# Shaping a minibinder against a DotD/TraH family lipoprotein

The target was a DotD/TraH family lipoprotein from Betaproteobacteria, and the binder a helical protein of 86 residues.

Target sequence: MKTMKLSTAVAPLMLALALAGCATKPTNEVTPDSEAYARQIILEKVDAAVQAQRDLAATTAEGQQQILRRQAALDADEVDIDYLGKPQPLLEAVAYRYGYKYVETGKRGDLKTVNIRVTKRPVVEVLRDVGYQIDSGADVVLDKDAKIIRLIYKKG

Starting binder: SEEKEKQNFRAIFQIMKRMLKSLIKKTEDEEKKKQYKKLLKKAENLEKALENGMSLEDIEKKLDKILESLEFQDAYFDHMFRQLSQ

Every structure and outcome here was computed, and none was tested experimentally.

The binder's first helix lay against the target around Ala38 and Ile42, while its third touched the target's Lys45. Its fourth presented Phe72, Tyr76, Phe77 and Phe81 to a largely nonpolar surface including the target's Val46, Ala93 and Tyr96. Each mutant changed the incumbent, the best binder so far.

## Mutant 1

Aspartate in place of Gln73, with arginine in place of Ser85, ranked far lower. No reliable pose emerged. Gln73 had rested on the target's Ala49, Val50 and Tyr96, a surface that may suit a short, charged side chain poorly.

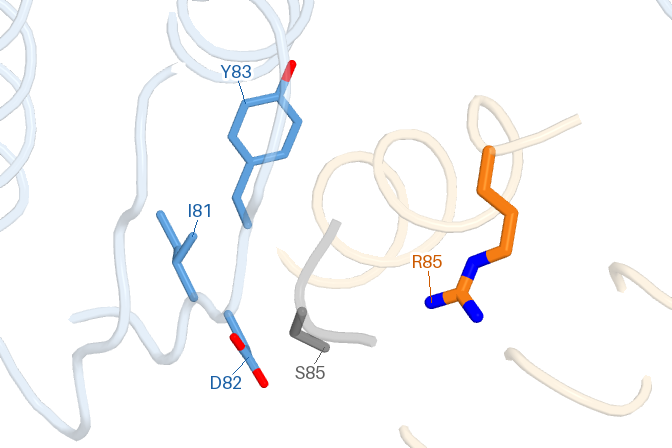
Arg85 overlaid on the earlier pose near the target's Ile81, Asp82 and Tyr83, with the old side chain gray, the new orange and the target blue. Here and below, any dashes link polar atoms that lie close in one sampled model; the text goes by what most predictions agree on, which may be fewer bonds.

## Mutant 2

Leucine in place of Glu68, aspartate in place of Phe72 and lysine in place of Ser85 were predicted to impair binding severely. The placement became uncertain. Phe72 had covered the target's Ile42 and Val46, so putting a charge there is the likeliest culprit.

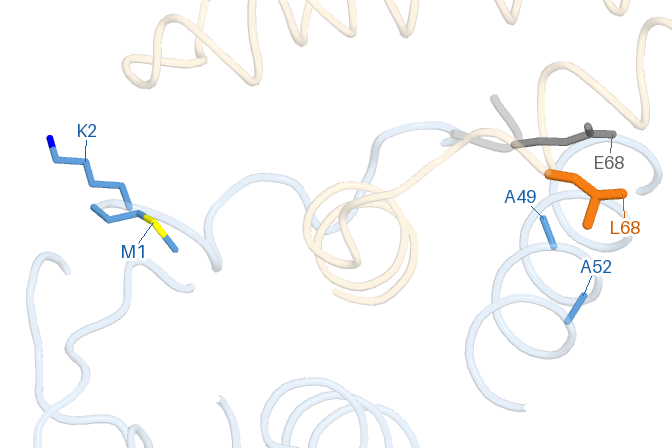
Leucine replacing Glu68, with the target's Ala49 and Ala52.

## Mutant 3

With isoleucine in place of Asn8 and tryptophan in place of Phe77, the design ranked far lower. It had no dependable pose. Asn8 had touched the target's Tyr37, and Phe77 sat among the target's Val46, Ala93 and Tyr96, where tryptophan may be too bulky.

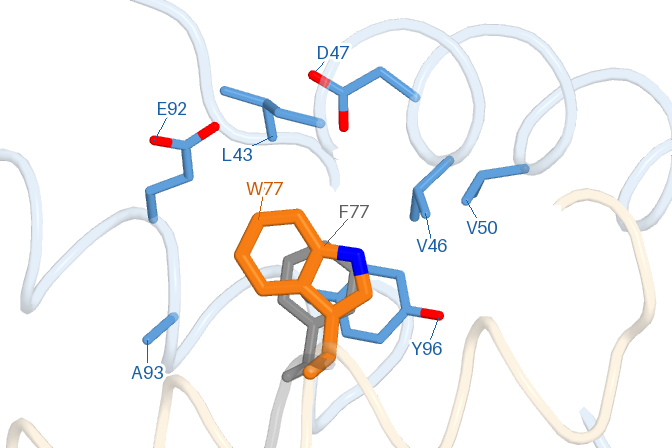
Tryptophan replacing Phe77, near the target's Val46, Ala93 and Tyr96.

## Mutant 4

Serine in place of Gln35 and leucine in place of Phe81 were predicted to improve binding, and both were kept. Position 35 made no lasting contact. Leu81 touched less of the target than phenylalanine had, but retained the target's Ala93 and formed a backbone hydrogen bond with its Asp82.

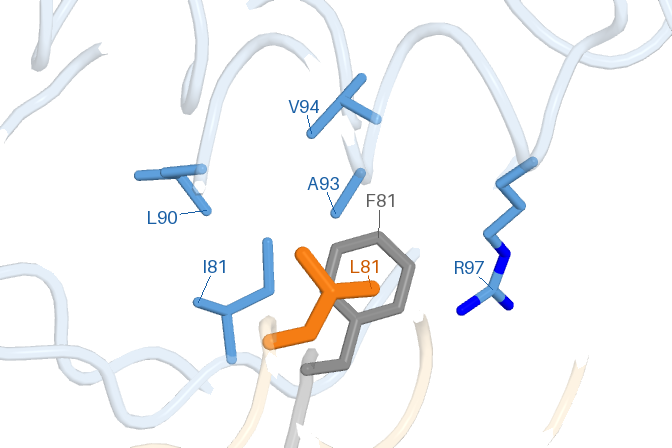
Leucine replacing Phe81, beside the target's Ile81, Ala93 and Val94.

## Mutant 5

Arginine in place of Asp74, valine in place of Phe77 and valine in place of Leu81 ranked far below the incumbent. No convincing complex was modelled. Asp74 had hydrogen-bonded to the target's Tyr96, and the smaller valines may have underfilled the surface around its Ala93.

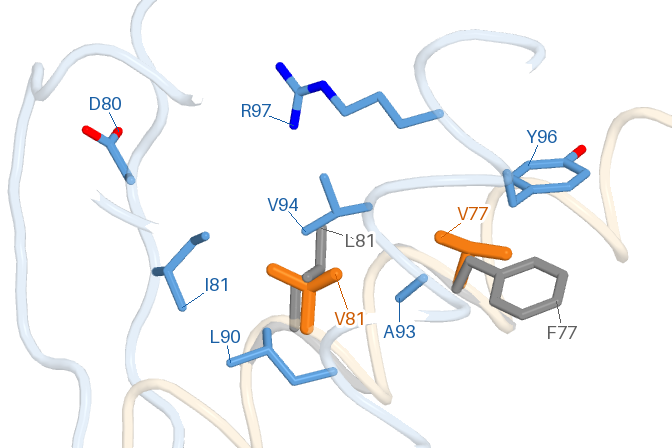
Val77 and Val81 overlaid on the earlier pose, near the target's Ala93 and Tyr96.

## Mutant 6

Arginine in place of Phe77, with tryptophan in place of Leu84, was predicted to impair binding greatly. The pose was unresolved. Arginine probably substituted badly for a ring lying on the target's Val46 and Ala93, though bulk beside the target's Asp82 may also have mattered.

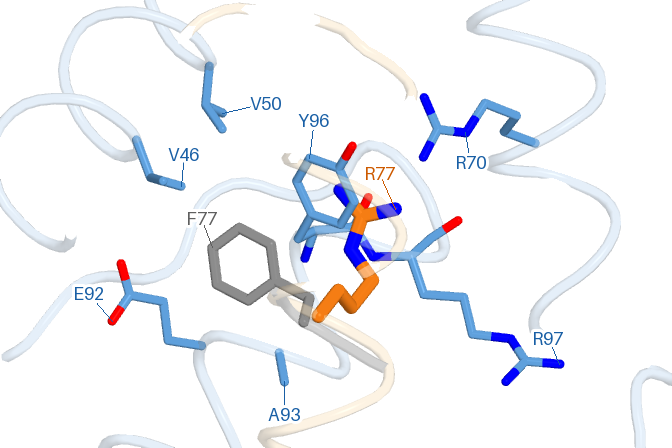
Arg77 overlaid on the earlier pose, near the target's Val46, Glu92 and Tyr96.

## Mutant 7

Serine in place of Asp64 and tyrosine in place of Phe77 left the ranking about level, and the incumbent stayed. Ser64 traded a salt bridge with the target's Lys45 for a hydrogen bond, while the binder's Glu60 and Glu68 paired with that lysine. Tyr77 preserved the ring's packing and added hydrogen bonds to the target's Asp47 and Glu92.

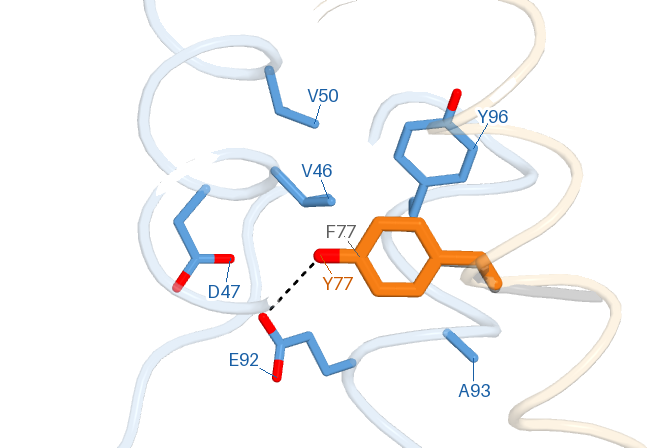
Tyrosine replacing Phe77, with the target's Asp47, Glu92 and Tyr96.

## Mutant 8

Phenylalanine in place of Leu70 and isoleucine in place of Asp74 ranked much lower. No trustworthy pose remained. Leu70 had touched the target's Gln53, and isoleucine's side chain cannot reproduce Asp74's hydrogen bonding to the target's Tyr96.

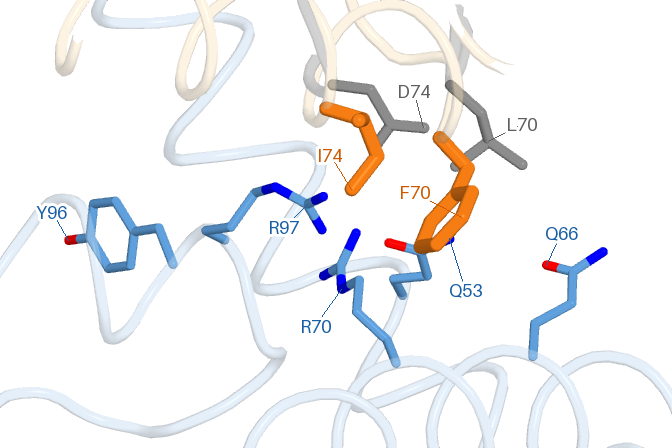
Phe70 and Ile74, near the target's Gln53 and Tyr96.

## Mutant 9

Valine in place of Gln73, with glycine in place of Gln83, ranked higher and became the incumbent. Val73 left the target's Ala49 and Val50 for its Val46 while retaining Tyr96, plausibly a good nonpolar match. Gly83 lost backbone hydrogen bonds to the target's Asp82 and Tyr83, so contacts only partly explain the gain.

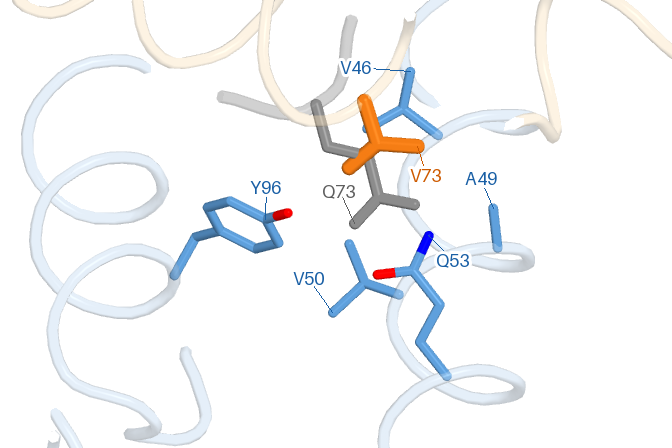
Valine replacing Gln73, near the target's Val46 and Tyr96.

## Mutant 10

Phenylalanine in place of Glu5, aspartate in place of Leu81 and glutamate in place of Leu84 were predicted to impair binding. Phe5 reached the target's Leu17 and Ala18, and Asp81 formed a salt bridge with its Arg97. These apparently could not offset losing the leucines' packing on the target's Val79, Ile81 and Ala93.

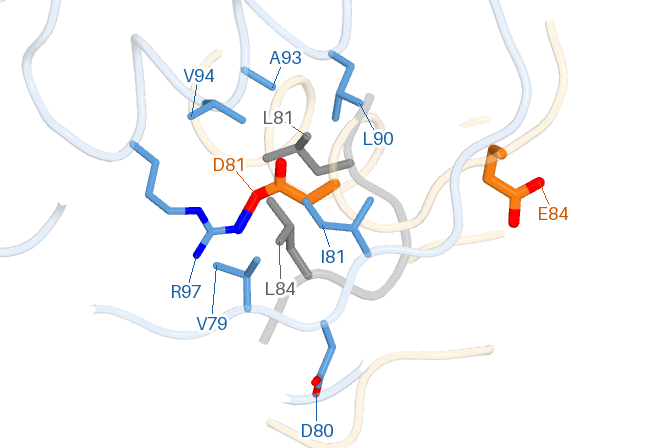
Asp81 and Glu84, with the target's Ile81, Ala93 and Arg97.

## Mutant 11

The design ranked lower with glutamate in place of Val73 and methionine in place of Leu84. Glu73 hydrogen-bonded to the target's Gln53 and Val50 backbone but left its Val46, and Met84 held no stable contact. The new polar bonds may not have repaid the lost packing.

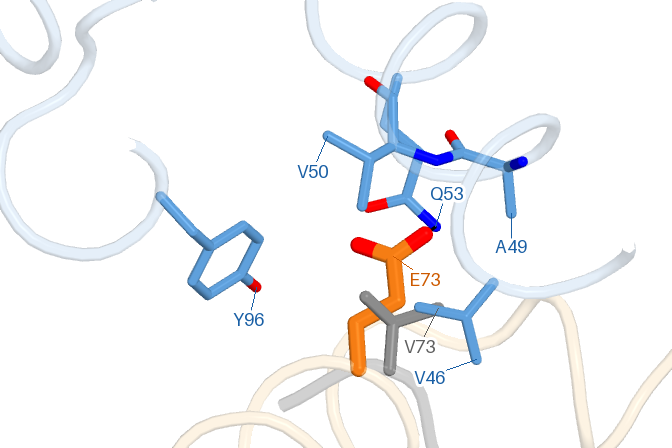
Glutamate replacing Val73, near the target's Val50, Gln53 and Tyr96.

## Mutant 12

Methionine in place of Glu68, tyrosine in place of Phe77 and isoleucine in place of Met80 were predicted to improve binding. All were carried forward. Where glutamate had only grazed the target, Met68 lay on its Lys45, Ala48 and Ala49. Tyr77 hydrogen-bonded to the target's Glu92, and Ile80 extended its packing beyond the target's Pro89 to Tyr83 and Ala93. Fuller nonpolar coverage probably helped, though no change was isolated.

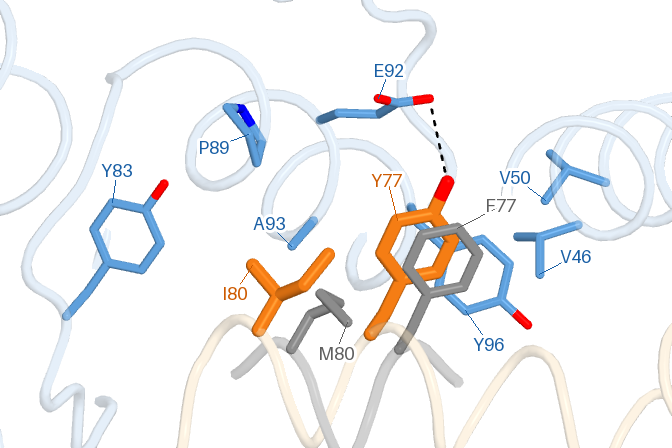
Tyr77 and Ile80, with the target's Tyr83, Pro89, Glu92 and Ala93.

## Mutant 13

Isoleucine in place of Lys33, glutamate in place of Leu70 and glycine in place of Leu84 ranked higher, giving a new incumbent. Ile33 made no regular contact, and position 84 only brushed the target before and after. Glu70 settled against the target's Gln53, and the binder's Gly83 gained a backbone hydrogen bond to the target's Asp82, perhaps helped by a more flexible tail.

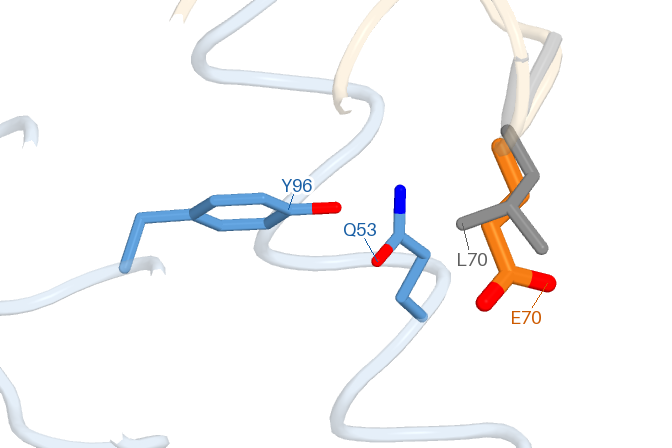
Glutamate replacing Leu70, near the target's Gln53 and Tyr96.

## Mutant 14

Serine in place of Gln14, lysine in place of Glu70 and serine in place of Gln86 left predicted binding essentially unchanged, and were not kept. Contact with the target's Val30 at position 14 and its Gln53 at position 70 faded, suggesting both were peripheral. Position 86 stayed unengaged.

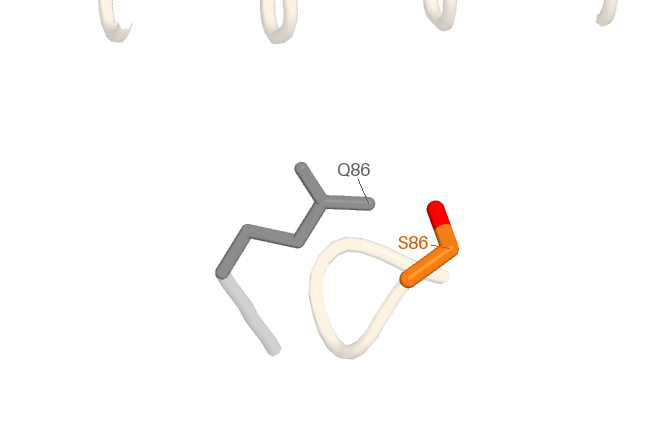
Serine replacing Gln86, with the old binder overlaid on the new pose and no target residue nearby.

## Mutant 15

Proline in place of Glu70, alanine in place of Asp74 and arginine in place of Tyr76 ranked lower. The binder shifted, Ala74 lost the hydrogen bond to the target's Tyr96, and Arg76 retained the target's Val46 but not its Ile42. Proline may also have strained the helix.

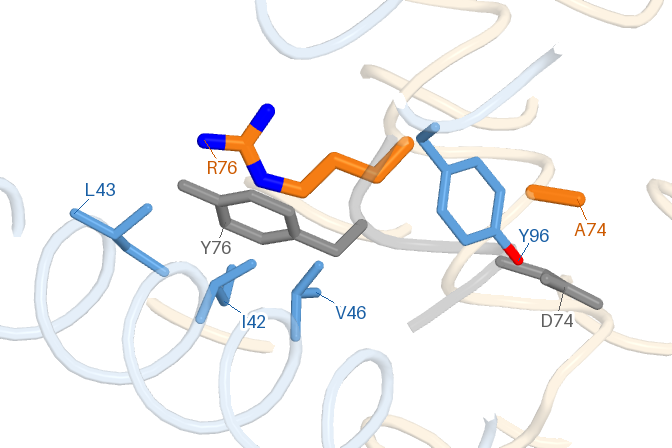
Arg76 and Ala74, with the target's Ile42, Val46 and Tyr96.

## Mutant 16

Glutamate in place of Arg18 and phenylalanine in place of Leu81 ranked about the same, so the incumbent stood. Glu18 removed a like-charge pairing with the target's Arg39. Phe81 kept the backbone bond to the target's Asp82 and additionally reached its Leu90, Val94 and Arg97. The contacts do not explain why this brought no gain.

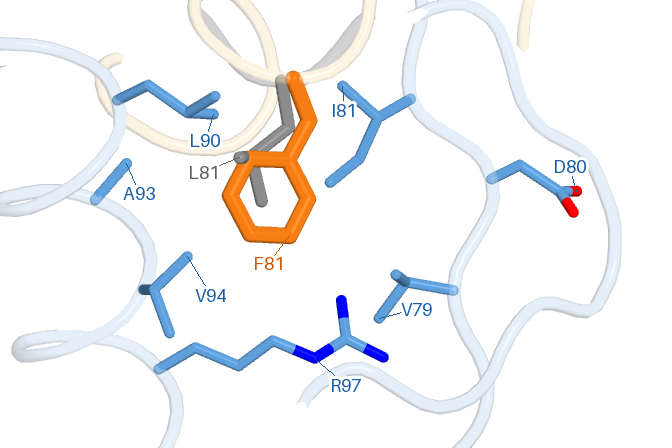
Phenylalanine replacing Leu81, among the target's Ile81, Leu90, Ala93 and Val94.

## Mutant 17

Arginine in place of Gln14, with lysine in place of Ile80, was predicted to impair binding. Arg14 left the target's Val30, and Lys80 only skimmed its Tyr83 and Ala93, which likely prefer a nonpolar partner. The neighboring Leu81 also lost its backbone bond to the target's Asp82.

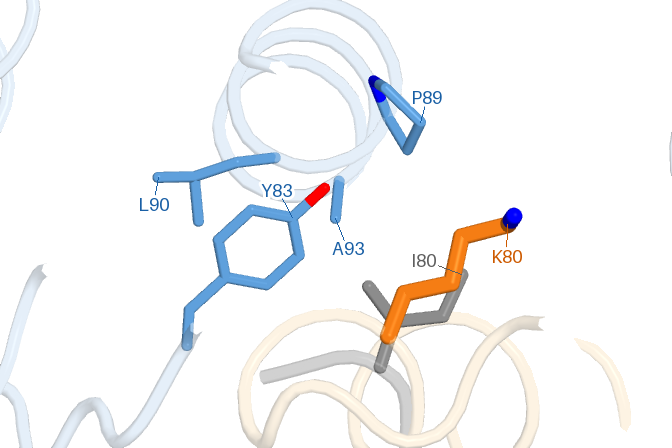
Lysine replacing Ile80, near the target's Tyr83, Pro89 and Ala93.

## What this target wants

The best design was mutant 13, which ranked far above the start and had a confidently predicted interface.

Final binder: SEEKEKQNFRAIFQIMKRMLKSLIKKTEDEEKIKSYKKLLKKAENLEKALENGMSLEDIEKKLDKILMSEEFVDAYYDHILRGGSQ

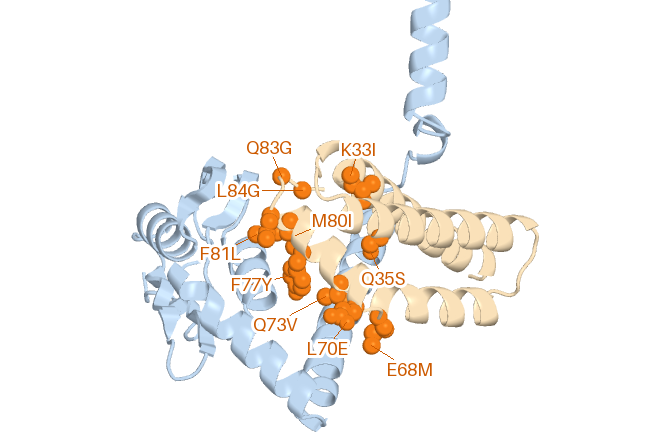
The final complex, with the target pale blue, the binder pale orange and changed side chains as orange spheres.

The predictions favor nonpolar coverage of the target's helices. The binder's Ile12 and Ile15, never varied, covered the target's Ala38 and Ile42. The aromatic Phe72 and Tyr76 covered the target's Ile42 and Val46, with Val73 and Met68 extending the patch. Binder position 77 suited phenylalanine or tyrosine, position 80 isoleucine, and position 81 leucine or phenylalanine, all against the target's Ala93.

Polar anchors completed the interface: the binder's Asp74 with the target's Tyr96, Tyr77 with its Glu92, Asp64 with its Lys45, and the backbone at 81 and 83 with its Asp82.

The predictions argue against charges at binder positions 72, 73, 76, 77, 80 and 81, against tryptophan or valine at 77, and against replacing Asp74. Because changes always came in groups, these preferences remain inferences.